Designing a minibinder against a GFA family protein from Dyella

The surface this binder covers on its target, a GFA family protein from Dyella, is made of strands and loops that mix hydrophobic and charged side chains. The binder is a helical protein of 63 residues.

Target sequence: MEYHARCHCSRVHFSFRSTEITSGKRCNCSLCIRRGAVLSPDYIMDADFTPHVDESDLAVYLWNDEVMRHYSCKACGIYIYGAVADEDGKDRYRVNLGCVDGLAALELDITIVDGKALPLADGS

Starting binder: QKLSDASDATRLLRIRMERMLFMQDDDSPESERLMDELVEMVRRGEMTADQAFRRFLKIIDQQ

The two are predicted to dock like this:
């Protein structure tokens, strides 16, 4: 299926191909709990993903080990996706499902991931 | 001090890999062996922790 997504103010757009989305994940670590997003259950690979074109519209946040790039709309502040690259520079994305048009993210089968239990990069 | 830095790098590498597998509900023996191999390669100086993590991502994508 092809999914179309946007931030709240519609300045940021992205799309991706995926099997039908029937579940989502929420992480309870300090970053994720503050964002409150229902995340895609799997990564979406670069070949199936069309990110927002104009990166000047995006804010990037790096936290913890600074490997995941957390993107938000600069104008409305809505979190959109996180991205991380493999050794070939090929990105994979975890999507804020609340941005997906026509998807009732809170009605999905949502699993809580206990990310708070994982050690932080600074050893805390 | 140098030993502490090397230990930190391999520990952080394992944490990153475990977090990725945890988010994907992957507890397979293959993924465990991969993590062990990559940690050891970093310990031997054959690659950096960042390089190992990015290779890890490529390999688990192909599973």
């Amino acid at each position: 299926m092809e999914y179309h997504a946007r931030c709240h103010c519609s300045r940021v757009h992205f799309s991706f191909r995926s099997t039908e989305i029937t579940s989502g994940k929420r992480c309870n670590c300090s970053l994720c709990i503050r964002r409150g997003a229902v995340l895609s259950p799997d990564y979406i690979m670069d070949a199936d993903f069309t990110p927002h074109v104009d990166e000047s519209d995006l804010a990037v946040y790096l936290w913890n080990d600074e490997v995941m790039r957390h993107y938000s709309c600069k104008a409305c502040g809505i979190y959109i996706y996180g991205a991380v690259a493999d050794e070939d520079g090929k990105d994979r994305y975890r999507v804020n499902l609340g941005c997906v048009d026509g998807l009732a993210a809170l009605e999905l089968d949502i699993t809580i991931v206990d990310g708070k239990a994982l050690p932080l990069a600074d050893g805390s | 001090q140098k030993l502490s830095d090397a230990s930190d790098a391999t520990r952080l590498l394992r944490i990153r890999m475990e977090r990725m597998l945890f988010m994907q509900d992957d507890d397979s023996p293959e993924s465990e062996r991969l993590m062990d191999e990559l940690v050891e390669m970093v310990r031997r100086g054959e690659m950096t922790a960042d390089q190992a993590f990015r290779r890890f991502l490529k390999i688990i994508d192909q599973q």

Every structure and outcome here is computed rather than measured, with the effects of substitutions inferred from a model of the complex. Each trial alters the working design, the best binder so far, and is compared with it. Substitutions are always in the binder, and are dropped unless said to be kept.

1. Which better describes the R54E variant: a stronger binder than the working design, or a weaker one? Prediction: a weaker one. Binder R54, in helix 3, hydrogen-bonds to the backbone of target A85 and lies against D86 and E87. The variant cannot be placed reliably, perhaps because glutamate brings negative charge to an acidic loop.

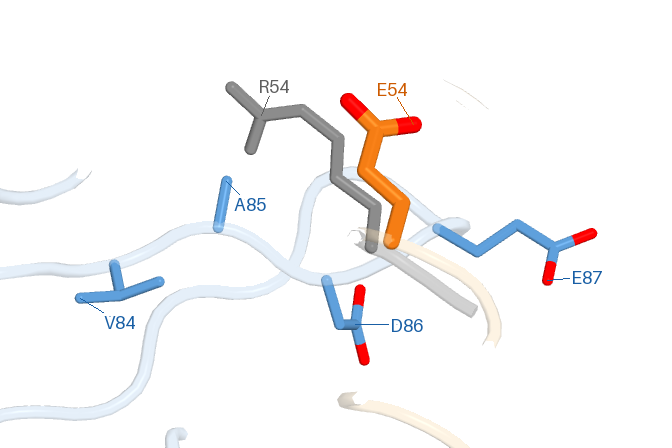
R54E near target A85, D86 and E87, with the old side chain gray, the new one orange and target residues blue. Here and below, any dashes link polar atoms that lie close in one sampled model; some don't hold up in repeat predictions, and the text doesn't count them.

2. Would switching to R19K/R55K improve our hold on the target? Prediction: no, a setback. Binder R19, in helix 1, touches target L118, while R55, in helix 3, forms a salt bridge with target E87. Lysine keeps the charge but lacks arginine's reach and flat tip. The binding position becomes uncertain, and neither substitution can be blamed alone.

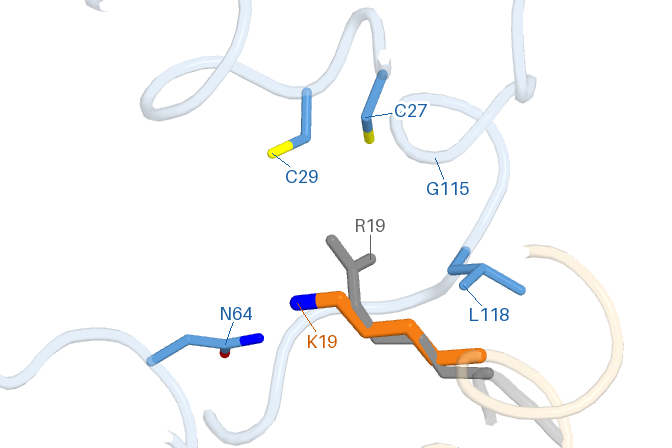
R19K with target N64, G115 and L118.

3. Is M23R/F53Y harmful or helpful to the complex? Prediction: harmful. Binder M23, in helix 1, rests against target R94 and V113, and F53, in helix 3, against target V67. No dependable arrangement emerges. Arginine may be repelled by target K25 and R94, or tyrosine's hydroxyl may suit the valine poorly.

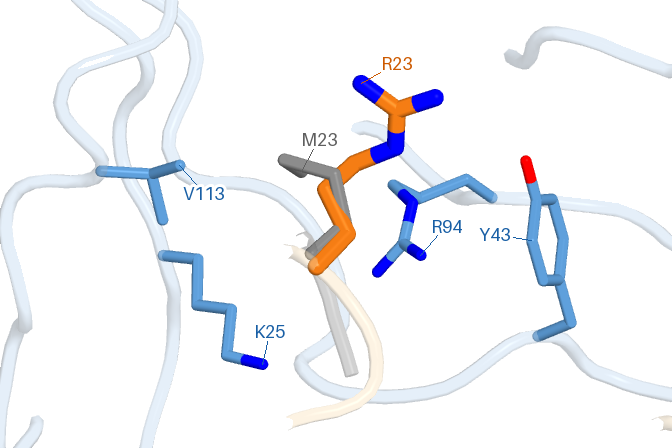
M23R, with the variant laid onto the earlier design's pose, near target K25, R94 and V113.

4. Could F22V cost the binder some of its grip? Prediction: no, the grip tightens. In helix 1, binder F22 contacts target V113 and D114, whereas valine meets L118. Binder Q24 gains a hydrogen bond to target R94, while L57 loses its backbone bond to target R92. The smaller side chain may let the helix settle better. F22V is kept.

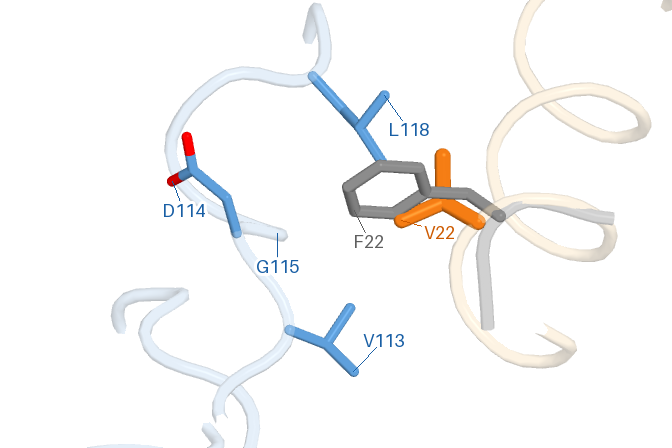
F22V among target V113, D114 and L118.

5. Consider I15K/Q24L. Does it raise, lower or preserve binding? Prediction: it lowers it sharply. In helix 1, binder I15 touches target P119, and Q24 touches target Y43 and hydrogen-bonds to R94. Leucine's side chain cannot make that bond, and lysine puts a charge beside the proline. Either could matter, but the model settles on no clear complex.

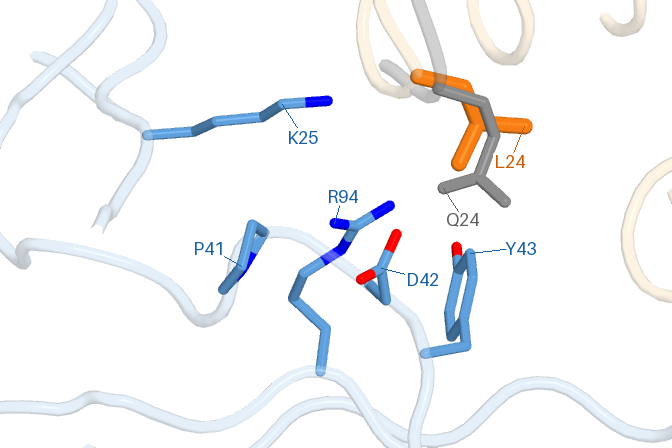
Q24L near target Y43 and R94.

6. Would R54A hurt the binder's grip? Prediction: yes, it would weaken binding. Alanine still touches target D86 and E87 and keeps the backbone-to-backbone bond with E87, but loses the bond to A85. Binder L57 regains its bond to target R92 without rescuing the variant. Arginine's length and charge seem useful by this acidic loop.

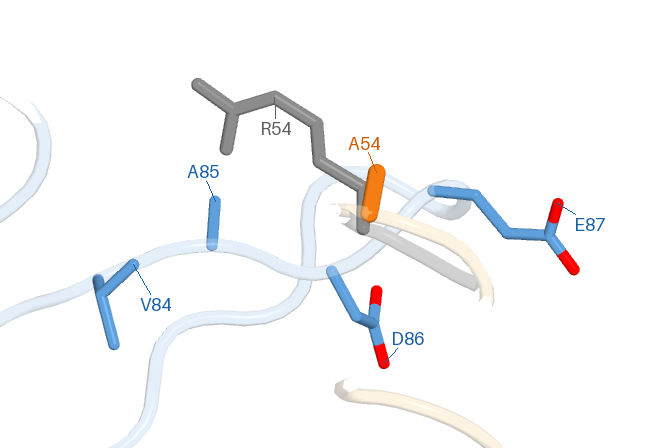
R54A beside target A85, D86 and E87.

7. Is the R55M variant a stronger binder than the working design, or a weaker one? Prediction: a much weaker one. Methionine still lies against target E87, but the salt bridge is gone. This single substitution suggests that the charge pairing matters far more than contact alone.

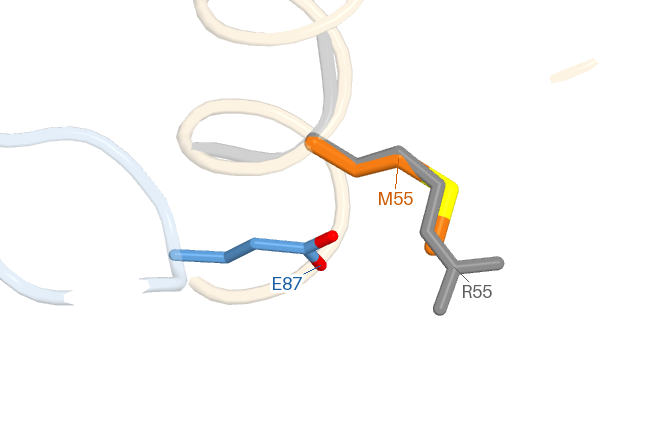
R55M beside target E87.

8. Would V22M/M23D/K58G be an improvement? Prediction: no, a large setback. Binder V22 and M23 supply hydrophobic contacts to target L118 and V113, and K58, in helix 3, forms salt bridges with target E87 and D88. Aspartate is a poor partner for valine, and glycine removes the bridges and tends to destabilize helices. The fit becomes unreliable, with the cause unresolved among the three.

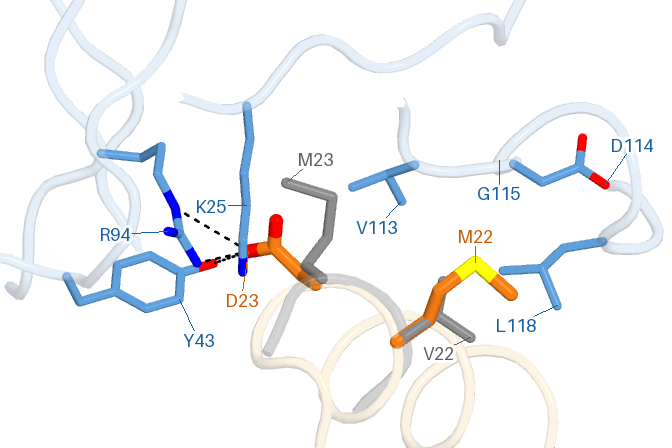
M23D and V22M near target K25, R94, V113 and L118.

9. Is R54F/D61Y harmful or helpful? Prediction: harmful. F54 stays against target D86 and E87 but loses both of arginine's hydrogen bonds. In helix 3, binder D61 touches target M45 and pairs with R92, though close to the like-charged D86; tyrosine contacts target Y43 instead. Binder R16 trades its salt bridge with target D65 for a backbone bond, and R55 loses target E87. The lost charge pairs plausibly explain the decline.

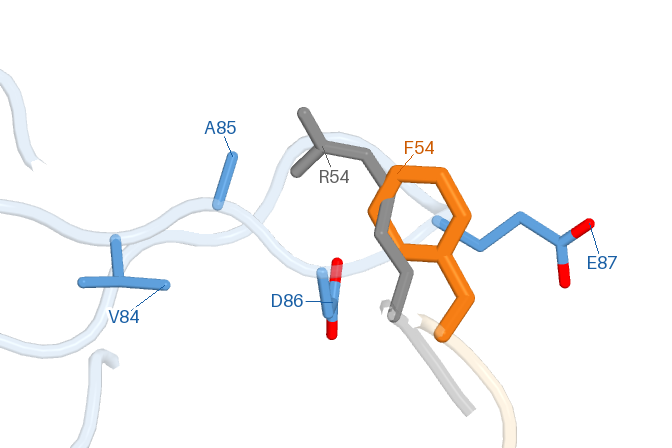
R54F beside target A85, D86 and E87.

10. Could I15N/M20F loosen the binder's grip? Prediction: no, it tightens. Both helix 1 positions keep their partners, target P119 for N15 and target Y43 for F20, and binder L57 recovers its backbone bond to target R92. Ring-to-ring contact with Y43 may help, though neither substitution is tested alone. Both are kept.

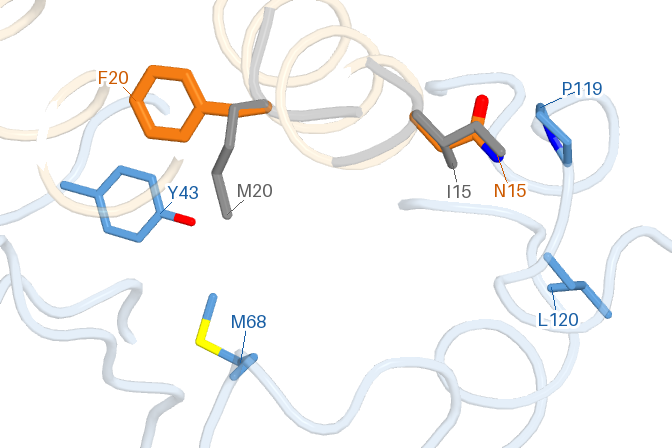
I15N and M20F with target P119 and Y43.

11. Does F53S/R55Q/L57W raise, lower or preserve binding? Prediction: it lowers it greatly. Binder F53 covers target V67, R55 pairs with target E87, and L57 nestles against target V84, D86 and R92. Serine offers little hydrophobic surface, glutamine has no charge, and tryptophan may be too bulky. The model cannot dock this variant convincingly.

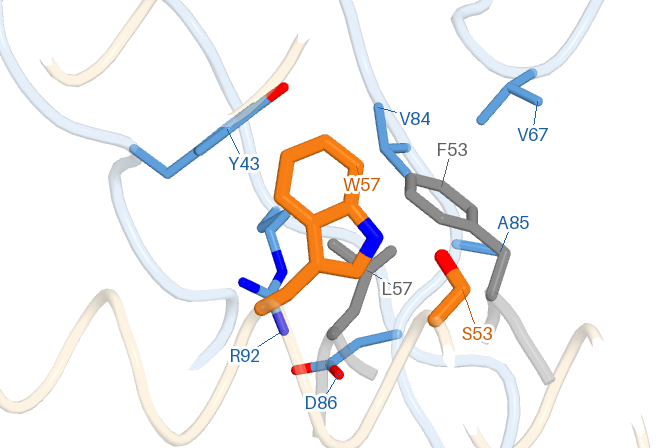
L57W and F53S near target V67, V84, D86 and R92.

12. Would D25Y hurt the binder's grip? Prediction: yes, it would weaken it. Binder D25, in the loop after helix 1, forms a salt bridge with target K25. Tyrosine touches target K25, T111 and V113 and hydrogen-bonds to the backbone of I112. The broader contact apparently fails to repay the lost charge pair.

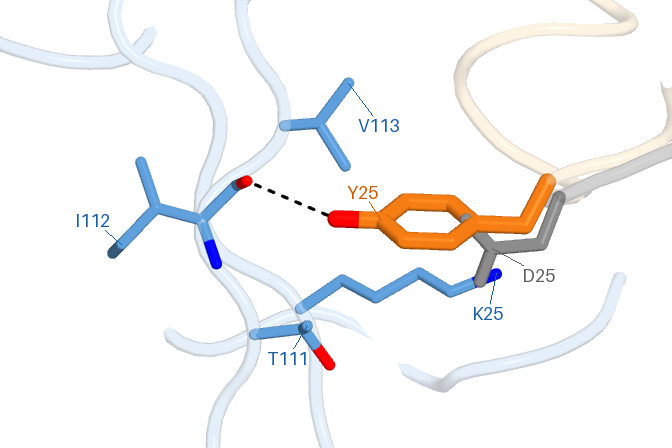
D25Y with target K25, T111, I112 and V113.

13. Which describes R19Y/D25T/F53K: stronger than the working design, or weaker? Prediction: far weaker. Binder R19 touches target L118 and by now bonds to the backbone of P119, which tyrosine may be unable to match. Threonine forfeits the salt bridge to target K25, and lysine sets a charge by target V67. With the binder's placement in doubt, these explanations remain tentative.

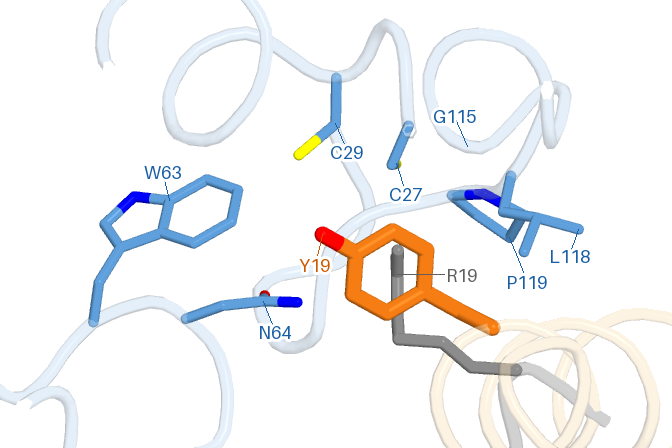
R19Y near target N64, L118 and P119.

14. Would adopting M23F improve the binder? Prediction: no, it is a lateral change. Phenylalanine keeps the backbone bond to target K25 and the contacts with R94 and V113, and adds packing against K25 and L39. The site accommodates a ring, but the extra contacts bring no clear gain, so M23 stays.

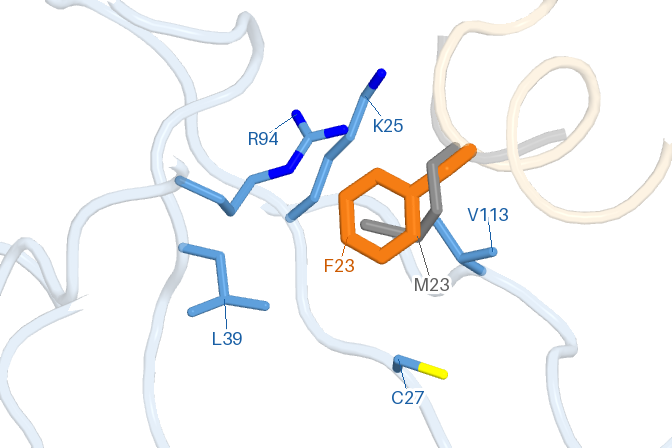
M23F among target K25, L39, R94 and V113.

15. Is D8E/R16L/M23F harmful or helpful? Prediction: helpful. In helix 1, binder position 8 has no lasting target contact before or after. L16 gives up arginine's salt bridge with target D65 while still touching D65 and V67, and F23 sits as in trial 14. Since M23F alone is neutral, the gain presumably needs one or both of the others; leucine may suit V67 better. All three are kept.

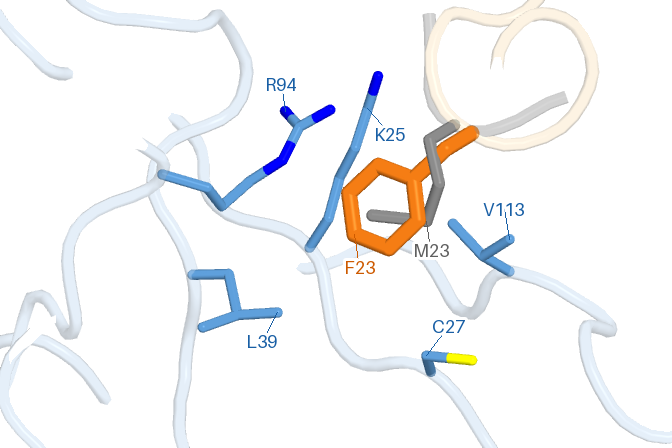
M23F with target K25, C27, L39, R94 and V113.

16. Could L16H cost the binder some grip? Prediction: yes, the grip loosens. Histidine hydrogen-bonds to target D65 but leaves V67. Binder L57 also loses its bond to target R92, and D61 sits close to the like-charged target D86. Hydrophobic contact with V67 appears more valuable here than a polar bond to D65.

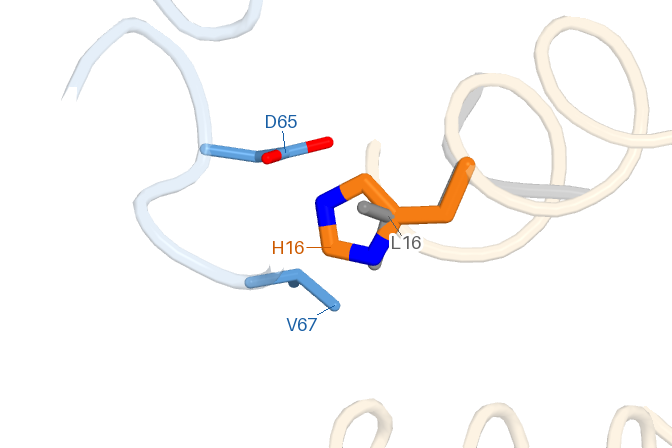
L16H beside target D65 and V67.

17. Consider F23M/R54P/K58W. Does binding rise, fall or hold? Prediction: it falls steeply. The variant finds no trustworthy position on the target. Methionine has already served at position 23, so suspicion falls on helix 3: proline can distort it where R54 meets target A85 to E87, and tryptophan cannot replace K58's salt bridges with target E87 and D88.

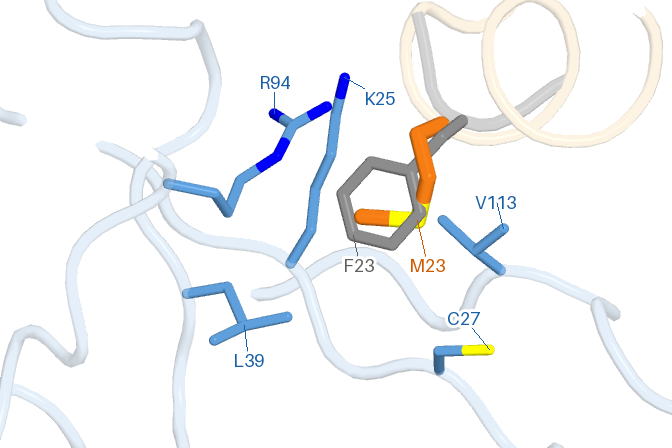
F23M near target K25, L39, R94 and V113.

18. Would F20W hurt the binder's grip? Prediction: no, binding should hold steady. Tryptophan keeps target Y43 and also reaches V84 and R92, while binder Q24 regains contact with target Y43. There seems to be room for the larger ring but little reward, so F20 stays.

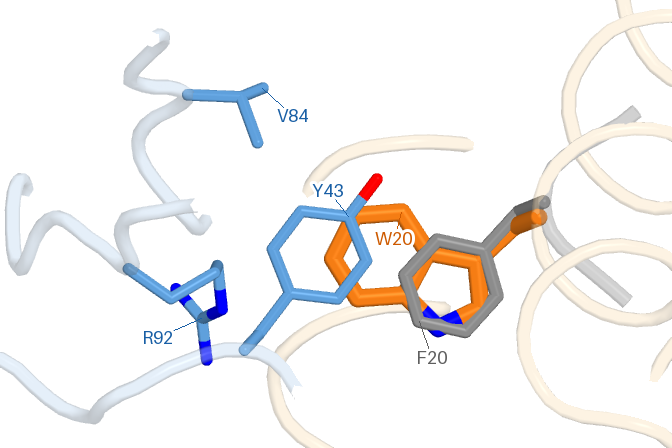
F20W among target Y43, V84 and R92.

19. Is L16I/V39A/D50K a stronger binder than the working design, or a weaker one? Prediction: a stronger one. I16 retains target D65 and V67, and position 39, in helix 2, remains without lasting target contact. In helix 3, D50 only grazes target V67, whereas lysine lies against it and hydrogen-bonds to the backbone of D65. Binder E18, Q24 and F53 pick up target L118, Y43 and V84 respectively, while R54 loses its bond to target A85. Replacing a negative charge with a positive one near an acidic loop plausibly helps, but no variant isolates it. All three are kept.

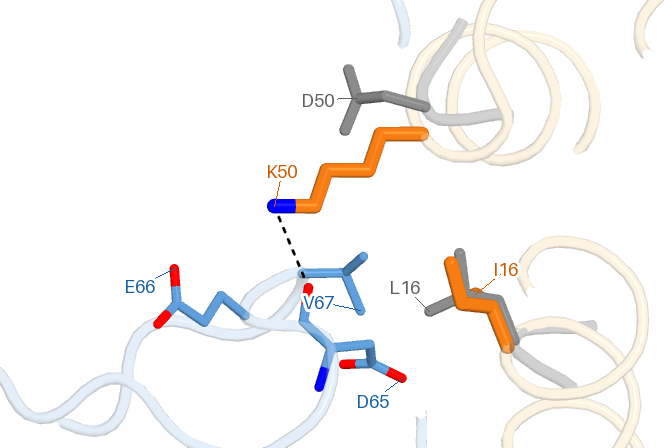
L16I and D50K near target D65, E66 and V67.

The best design overall comes from trial 19 and carries D8E/I15N/R16I/M20F/F22V/M23F/V39A/D50K. It is predicted to bind far better than the starting binder, with a confidently modelled interface.

Final binder: QKLSDASEATRLLRNIMERFLVFQDDDSPESERLMDELAEMVRRGEMTAKQAFRRFLKIIDQQ

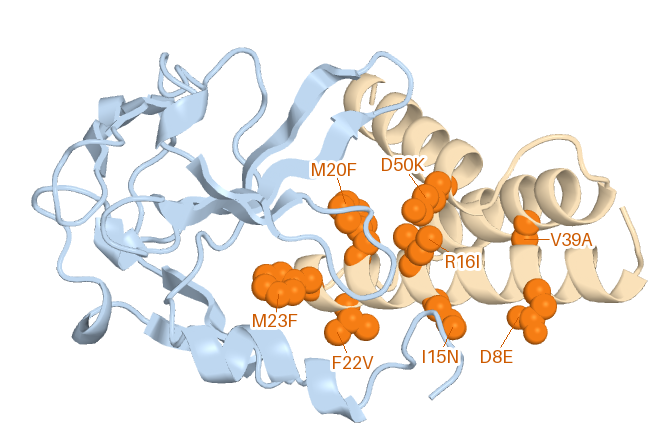
The whole final complex, with the target pale blue, the binder pale orange and the side chains that differ from the start as orange spheres.

What does this target want from a binder? The predictions favor positive side chains on helix 3 facing target D86 to D88, with arginine at 54 and especially at 55. The better designs also retain K58 there, and K50 near target D65 has support only as part of a combination. In the binder's loop, an acidic residue at 25 suits target K25.

Between these charges, the predictions favor hydrophobic contacts: leucine or isoleucine at 16 against target V67, phenylalanine or tryptophan at 20 against Y43, a small valine at 22 against L118, and methionine or phenylalanine at 23 against V113 and R94. Binder R19, F53 and L57 also carry the interface, though they are changed only in combinations.

The predictions argue against trading away the salt bridges at 25 and 55, against an acidic or uncharged residue at 54 and, less directly, against charges at 23 or 53 and glycine or proline in helix 3. Extra contacts alone do not ensure a predicted gain, as the larger rings tried singly at 20, 23 and 25 show.